The site on this target, a type II toxin-antitoxin VapC family toxin from Cyanophyceae, poses a mixed chemical problem. Its largely helical surface sets aromatic rings among glutamates and small polar groups, so a binder has to cover greasy patches without stranding the charges beside them. The binder here is a nanobody of 112 residues. Every structure and every effect on binding described below is computed, not measured.

Target sequence: MSHKKAYIDSGVLITAFQGIQSASIKAYQILNDENRQFASSRFVQLEVLPKATFNKQQEEIEFYETFFLAVNYWATDLEKIIQNAHEIAGTYGLAAMDALHVAAALQIRPLA

Starting nanobody: EVQLVESGGGLVQAGGSLRLSCVASGIDASINNKAWYRQPPGNERDWVATILRHGYTFADSVKGRFTVSRDNAKNTLYLQMNSLEPEDTATYYCWDYLEKIWGQGTLVTVSS

Computed backbone of the complex, before any changes:
């Protein structure tokens, strides 16, 4: 019926491309799910694209770019994300990138 | 134990068309999470296209001329190549991102 929104962070993408056997299979179960529409943020792009570019991993870049073109929902209010991530990290003791991903995911999924 | 077999290569005049096939076989074989690569004579393998569940991308050199399609019943991914140019001459390979395997390749020769 309706598709669920899923925020896909860098860990899922890296595991899909670089992972082996069971880890890669689990990542692809997420990425191949017909019932999900994907959300992402420029923070995910920043985590995966520059490192692949520096390491000259062209195949990895093409994989990530193809995923990003398929993203349906972008968390784009960067100032609000950063503000909320500050509060989230302070409350739960998260590292900065984890807090940014949580804040971006919350921007995509309204609280029920 | 997934295997990939490419076919459909051959000799074609510039401006012509060919359709390549990549047949995936084996337990849990899938036509998702694939790429097409090509290796021109005497050169390195170049990326042509990436095919994920939710989207596709193509190299700039083939955009607008090449398309992809699927036949789920046959576990076959197709690469439709139109408006072929001599620079498209190469052995074309199918790659599986999940299983990390190549097919054997199929040769395409485009004569001027």
């Amino acid at each position: 019926m309706s598709h669920k929104k899923a925020y896909i962070d860098s860990g899922v993408l890296i595991t899909a491309f670089q992972g082996i056997q069971s880890a890669s299979i689990k990542a692809y179960q997420i990425l191949n799910d017909e019932n999900r529409q994907f959300a992402s943020s420029r923070f995910v792009q920043l985590e995966v694209l520059p490192k692949a570019t520096f390491n000259k991993q062209q195949e990895e870049i093409e994989f990530y770019e193809t995923f990003f073109l398929a993203v349906n929902y972008w968390a784009t209010d960067l100032e609000k994300i950063i503000q909320n991530a500050h509060e989230i990290a302070g409350t739960y003791g998260l590292a900065a990138m984890d807090a940014l991903h949580v804040a971006a995911a919350l921007q995509i999924r309204p609280l029920a | 134990e997934v295997q990939l077999v490419e076919s459909g290569g051959g000799l074609v005049q510039a401006g012509g068309s060919l359709r390549l096939s990549c047949v995936a076989s084996g337990i849990d074989a899938s036509i998702n999470n694939k790429a097409w690569y090509r290796q021109p004579p005497g050169n390195e393998r170049d990326w042509v296209a990436t095919i994920l569940r939710h989207g596709y991308t193509f190299a700039d050199s083939v955009k607008g001329r090449f398309t992809v399609s699927r036949d789920n019943a046959k576990n076959t991914l197709y690469l439709q190549m139109n408006s072929l140019e001599p620079e498209d001459t190469a052995t074309y390979y199918c790659w599986d991102y999940l299983e990390k395997i190549w097919g054997q390749g199929t040769l395409v020769t485009v004569s001027s």

Numbering runs sequentially along each chain and follows no antibody scheme. In the starting model, the binder's CDR2 lies against target Phe63, Thr66 and Phe67, its CDR1 meets Tyr28 and Asn32, and its CDR3 reaches Phe17 and Ser24. Binder framework residues Tyr37 and Trp47 rest against target Glu59 and Glu62. Each step makes substitutions in the parent sequence, the best design up to that point, and only a variant that improves on it is carried forward.

## Step 1: T50I/T57R

If T50I/T57R were made, binding would probably be severely compromised. Both CDR2 threonines lie against target Thr66, and Thr57 also hydrogen-bonds to it and touches Leu69. The variant cannot be placed reliably on the target, so its contacts are unknown and neither substitution can be blamed alone.

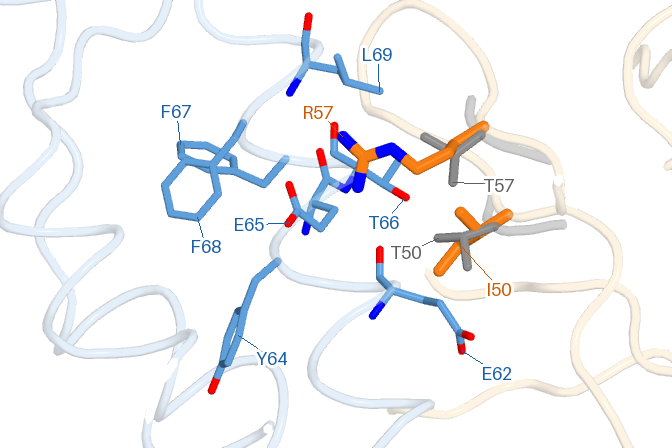
T50I/T57R overlaid on the parent's pose near target Glu62, Thr66 and Leu69, with old side chains gray, new ones orange and target residues blue. These views use one predicted model apiece and draw its polar contacts as dashes; some don't hold up in repeat predictions, and the text doesn't count them.

## Step 2: L52G/T57R

The L52G/T57R variant is predicted to bind worse, and its placement is uncertain. Binder Leu52, in CDR2, nestles among target Phe63, Thr66 and Phe67. Glycine would leave that hydrophobic patch uncovered, a plausible cost, although position 57 changes too.

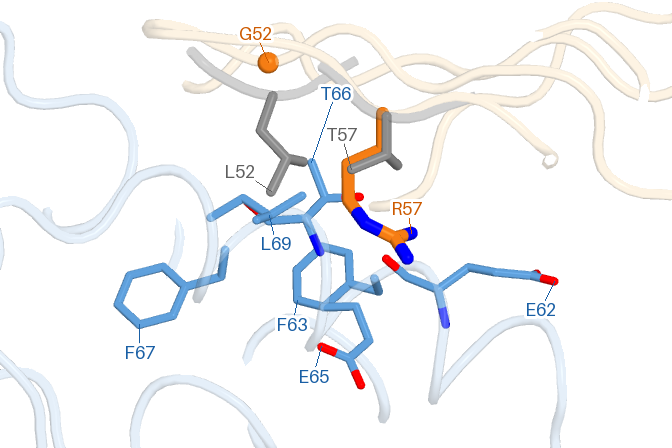
L52G/T57R overlaid on the parent's pose, with target Phe63, Thr66 and Phe67.

## Step 3: T50Y/G55D

When T50Y/G55D is introduced, predicted binding declines sharply and no dependable arrangement emerges. Binder Thr50 sits against target Thr66, where a tyrosine ring may not fit. Gly55 only grazes Thr66 and Ala70, but aspartate could restrict the CDR2 turn and adds negative charge near an acidic surface.

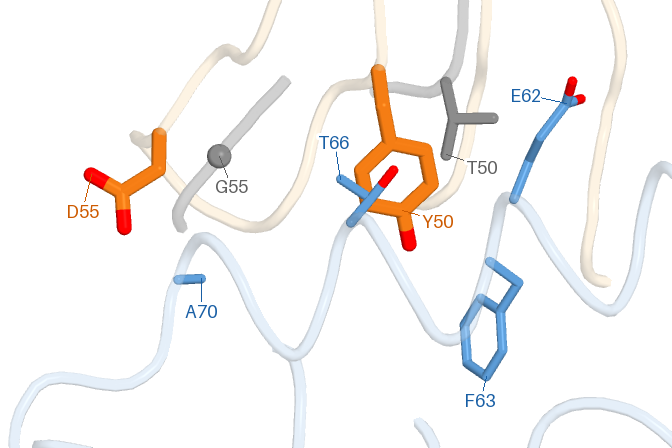
T50Y/G55D beside target Glu62, Phe63, Thr66 and Ala70.

## Step 4: Y97H

Y97H in the binder is expected to lower affinity greatly. Tyr97, in CDR3, leans on target Phe17 and Phe63, whereas the histidine variant has no well-defined position. Since this is a single substitution, the loss belongs to position 97, and I infer that a smaller, more polar ring serves those phenylalanines poorly.

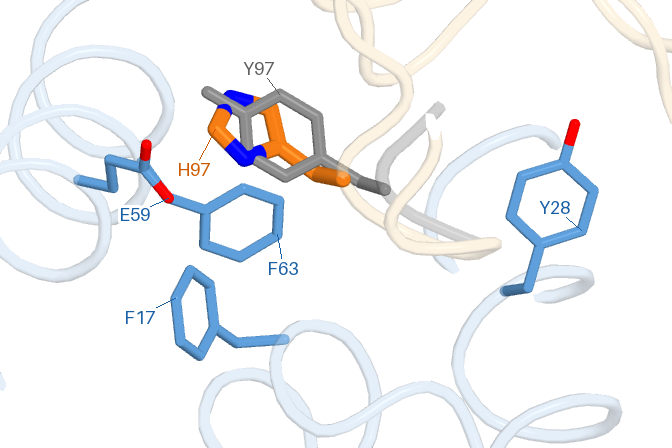
Y97H among target Phe17, Tyr28, Glu59 and Phe63.

## Step 5: N33F

If N33F were made, binding would probably suffer badly. Binder Asn33, in CDR1, rests against target Tyr28 and hydrogen-bonds to target Asn32. Phenylalanine might seem a natural partner for the tyrosine, but it is bulkier and cannot make that bond, which may be why the modelled complex becomes uncertain.

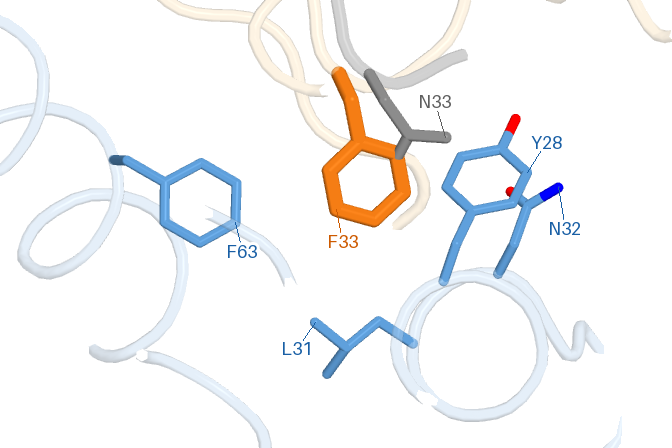
N33F near target Tyr28, Leu31, Asn32 and Phe63.

## Step 6: N33F/T57L

The N33F/T57L variant is predicted to bind far worse, with no trustworthy geometry. Besides the amide at binder position 33, it gives up the Thr57 hydroxyl that bonds to target Thr66. N33F alone already causes a large predicted loss, so we learn little about leucine except that it brings no rescue.

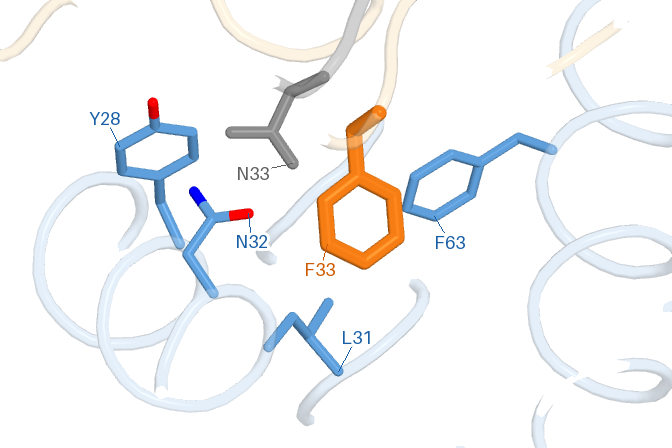
N33F with target Tyr28, Leu31, Asn32 and Phe63.

## Step 7: Y97I

When Y97I is introduced, predicted binding falls steeply and the nanobody's orientation is unresolved. Isoleucine is hydrophobic, but it is short and branched where Tyr97 offers a broad face to target Phe17 and Phe63. Taken with histidine, this suggests that neither greasiness nor just any ring is sufficient.

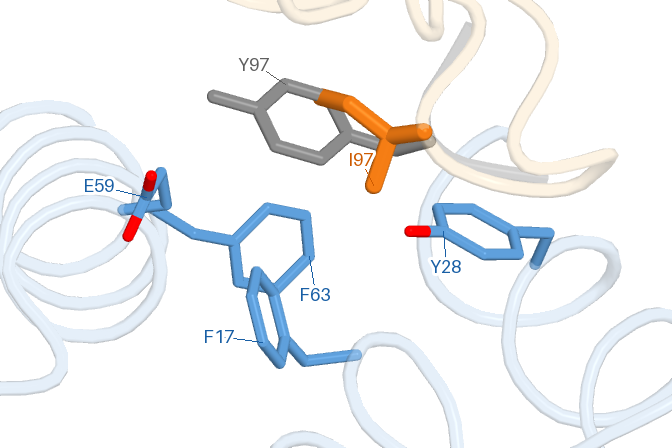
Y97I overlaid on the parent's pose, with target Phe17, Tyr28, Glu59 and Phe63.

## Step 8: L52Y/Y56I

L52Y/Y56I in the binder is expected to lower affinity, and the variant's contacts cannot be read reliably. Tyr56 merely brushes target Thr66, so suspicion falls more on Leu52. A rigid ring with a hydroxyl may fit poorly against target Phe63 and Phe67, though the pair is not separated.

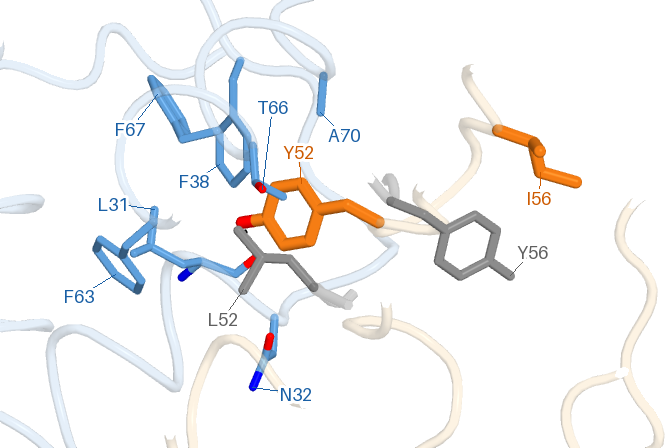
L52Y/Y56I near target Phe38, Phe63, Thr66 and Phe67.

## Step 9: T50Y/H54Y

If T50Y/H54Y were made, binding would probably be much weaker. In CDR2, Thr50 contacts target Thr66 and His54 contacts target Phe38. Both side chains grow, and no convincing complex results. Crowding at position 50 would fit step 3 as well, leaving the effect of Tyr54 open.

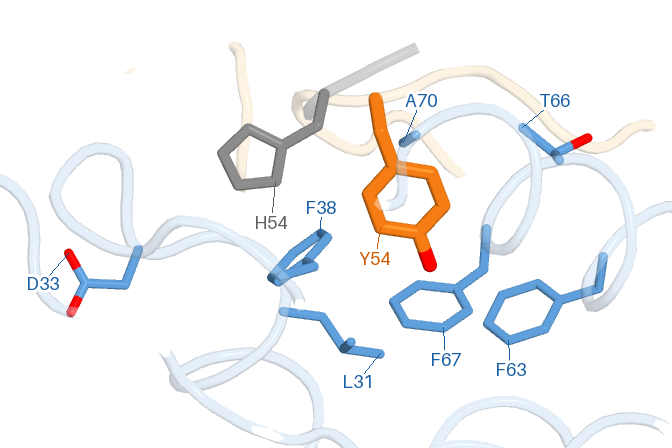
H54Y near target Leu31, Asp33, Phe38 and Phe67.

## Step 10: Y97R/L98F

The Y97R/L98F variant is predicted to bind far worse and cannot be positioned with confidence. Arginine puts a charge where binder Tyr97 meets target Phe17 and Phe63, while phenylalanine adds bulk where Leu98 meets Ser24 and Tyr28. Given the earlier single substitutions, losing Tyr97 could be explanation enough.

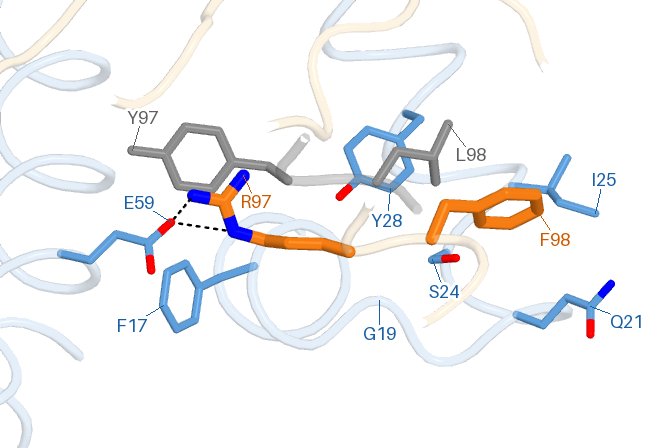
Y97R/L98F near target Phe17, Ser24, Tyr28 and Glu59.

## Step 11: R53K/Y97R

When R53K/Y97R is introduced, predicted binding drops heavily, leaving the geometry in doubt. Binder Arg53, in CDR2, lies along target Asn32 and forms a salt bridge with Glu34. Lysine keeps the charge with less reach, but its effect is obscured by the simultaneous removal of Tyr97.

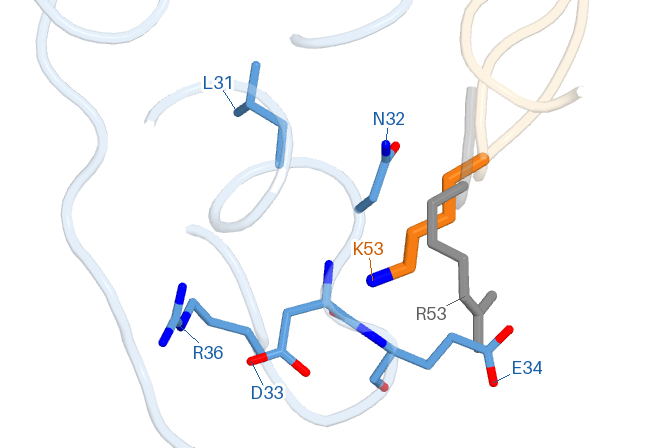
R53K beside target Asn32, Asp33, Glu34 and Arg36.

## Step 12: L98E

L98E in the binder is expected to raise affinity, and this variant becomes the parent sequence. Leu98, in CDR3, touches target Ser24 and Tyr28, while glutamate keeps only the contact with Tyr28. The contacts do not explain the gain. Possibly this position is partly exposed, letting the methylenes lie on the ring while the carboxylate stays hydrated.

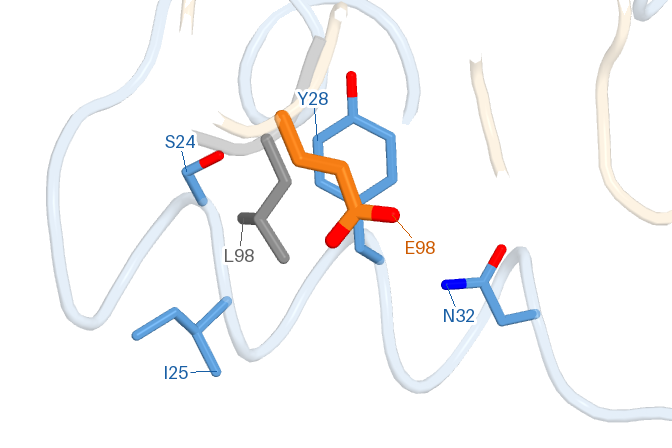
L98E with target Ser24, Ile25, Tyr28 and Asn32.

## Step 13: T50H/T57H

If T50H/T57H were made in the new parent sequence, binding would probably be greatly impaired. Imidazoles replace both binder threonines that meet target Thr66, and the model gives no firm placement. Every larger residue tried at position 50 has accompanied a large predicted loss, hinting at limited room, though always with a second substitution present.

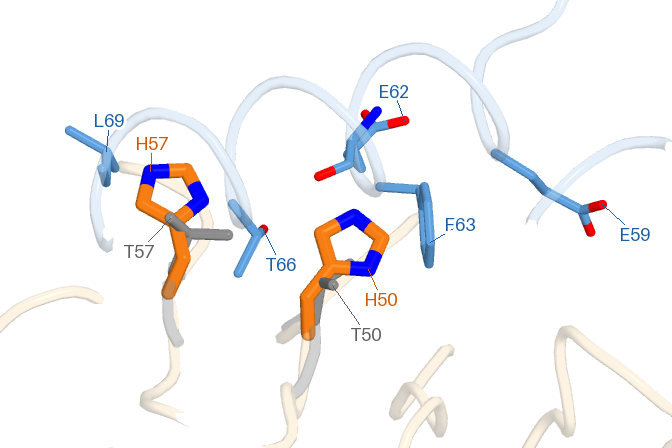
T50H/T57H overlaid on the parent's pose, with target Glu62, Phe63, Thr66 and Leu69.

## Step 14: R53K/G55D

The R53K/G55D variant is predicted to bind far worse, with an ill-defined interface. Lysine may not reproduce the way binder Arg53 meets target Asn32 and Glu34, and aspartate removes the flexibility of Gly55 beside target Thr66 and Ala70. Each has appeared in an earlier unfavorable pair, so either could be responsible.

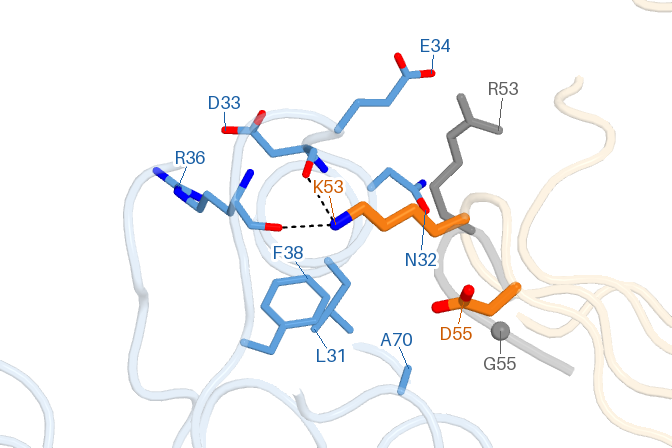
R53K/G55D near target Asn32, Glu34, Phe38 and Ala70.

## Step 15: N33D/G55R

When N33D/G55R is introduced, predicted binding declines markedly and no reliable complex remains. Aspartate matches the shape of binder Asn33 but lacks its donor group, which may matter for the bond to target Asn32. Position 55 has now accompanied losses with either charge, so the absence of a side chain may be what suits it.

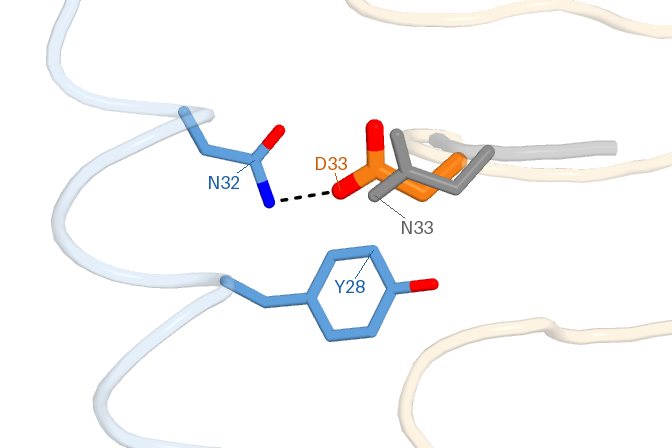
N33D beside target Tyr28 and Asn32.

## Step 16: L52D/R53S

L52D/R53S in the binder is expected to lower affinity drastically, and where the variant would sit is unclear. Aspartate would bring a carboxylate against target Phe63 and Phe67, where leucine avoids the cost of desolvating a charge. Serine also cannot replace the salt bridge from Arg53 to target Glu34.

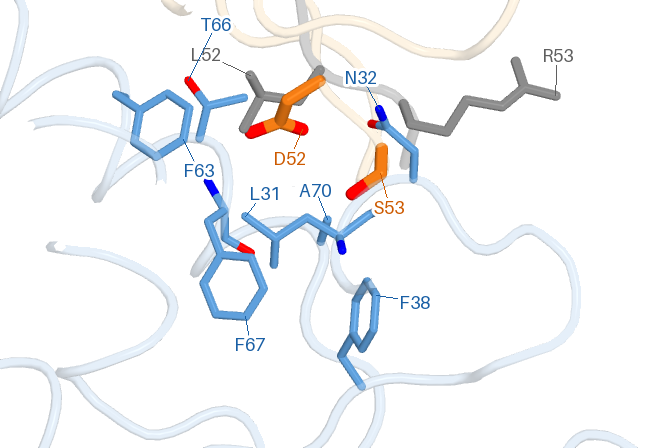
L52D/R53S overlaid on the parent's pose, with target Asn32, Phe63, Thr66 and Phe67.

## Step 17: N32G/T57R

If N32G/T57R were made, binding would probably be improved, so both substitutions join the parent sequence. Binder Asn32, in CDR1, only skims target Asn32, and glycine makes no persistent contact. Arg57 gives up the threonine's hydrogen bond to target Thr66 but forms a salt bridge with Glu62, its long side chain lying along Glu65, Thr66 and Leu69. Elsewhere, binder Glu98 gains a hydrogen bond to target Asn32 and framework Trp102 reaches Glu59, while Arg53 loses its salt bridge to Glu34.

Arginine suits this acidic helix chemically, but the gain belongs to the pair. T57R also appeared in steps 1 and 2, which suggests that those losses arose at positions 50 and 52, although that parent also lacked Glu98.

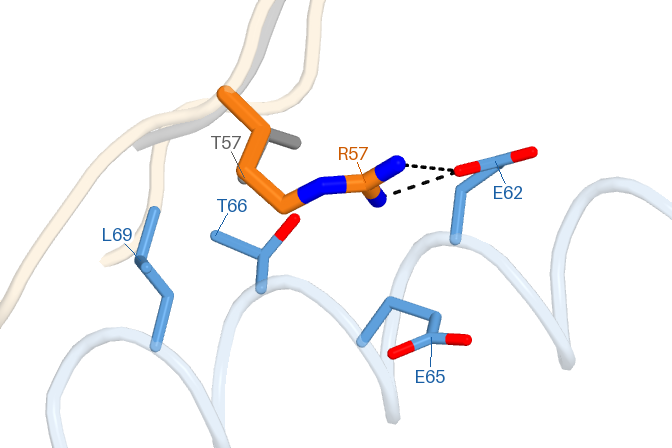
T57R against target Glu62, Glu65, Thr66 and Leu69.

## Step 18: Y56K/K100R

The Y56K/K100R variant is predicted to bind better and is kept. Lys56, like the tyrosine it replaces, makes only glancing contact with target Thr66 and Leu69. In CDR3, Lys100 hydrogen-bonds to the backbone of target Phe17, whereas Arg100 bonds to the backbone of Ala16, Phe17 and Gly19, also bonds to Ser24, and lies against Gln18. Binder Trp95 now touches target Glu59 as well.

A guanidinium spreads its donors across a plane, which suits the carbonyls exposed where a helix ends. That makes Arg100 the likelier source of the gain, though it is not tested alone.

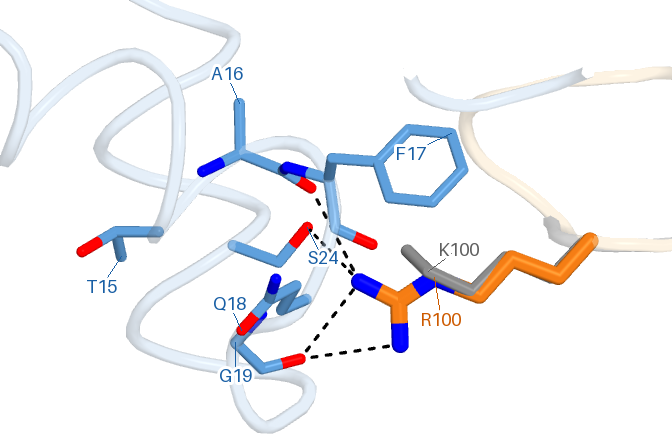
K100R with target Ala16, Phe17, Gln18, Gly19 and Ser24.

## What the target asks of a binder

The best design carries N32G/Y56K/T57R/L98E/K100R. It is predicted to bind far better than the starting nanobody, and its interface is modelled with confidence.

Final sequence: EVQLVESGGGLVQAGGSLRLSCVASGIDASIGNKAWYRQPPGNERDWVATILRHGKRFADSVKGRFTVSRDNAKNTLYLQMNSLEPEDTATYYCWDYEERIWGQGTLVTVSS

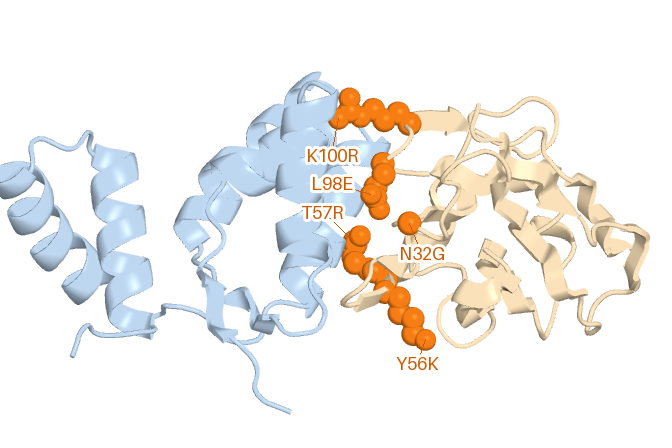
The final complex, with the target pale blue, the binder pale orange and the side chains that differ from the start as orange spheres.

The predictions favor a hydrophobic center with closely fitted side chains: binder Tyr97 against target Phe17 and Phe63, Leu52 against Phe63, Thr66 and Phe67, and a compact Thr50 on Thr66. Binder Tyr37, Trp95 and Trp102 lie against target Glu59, and Trp47 against Glu62, though none of these is varied.

Around that center, the predictions favor polar groups with specific partners. Binder Asn33 and Glu98 hydrogen-bond to target Asn32, with Glu98 also resting on Tyr28. His54 bonds to the backbone of target Leu31 and Asp33 while touching Glu34 and Phe38, and Arg53 stays against target Asn32. Arginine at binder position 57 pairs with target Glu62, and arginine at 100 engages the backbone around Phe17.

The clearest things to avoid, on these predictions, are replacing Tyr97 with a smaller side chain and replacing Asn33 with a bulky nonpolar ring, since single substitutions support both. Enlarging Thr50, replacing Leu52 or Arg53, and putting a charged side chain at Gly55 also look unfavorable, but that evidence comes only from pairs.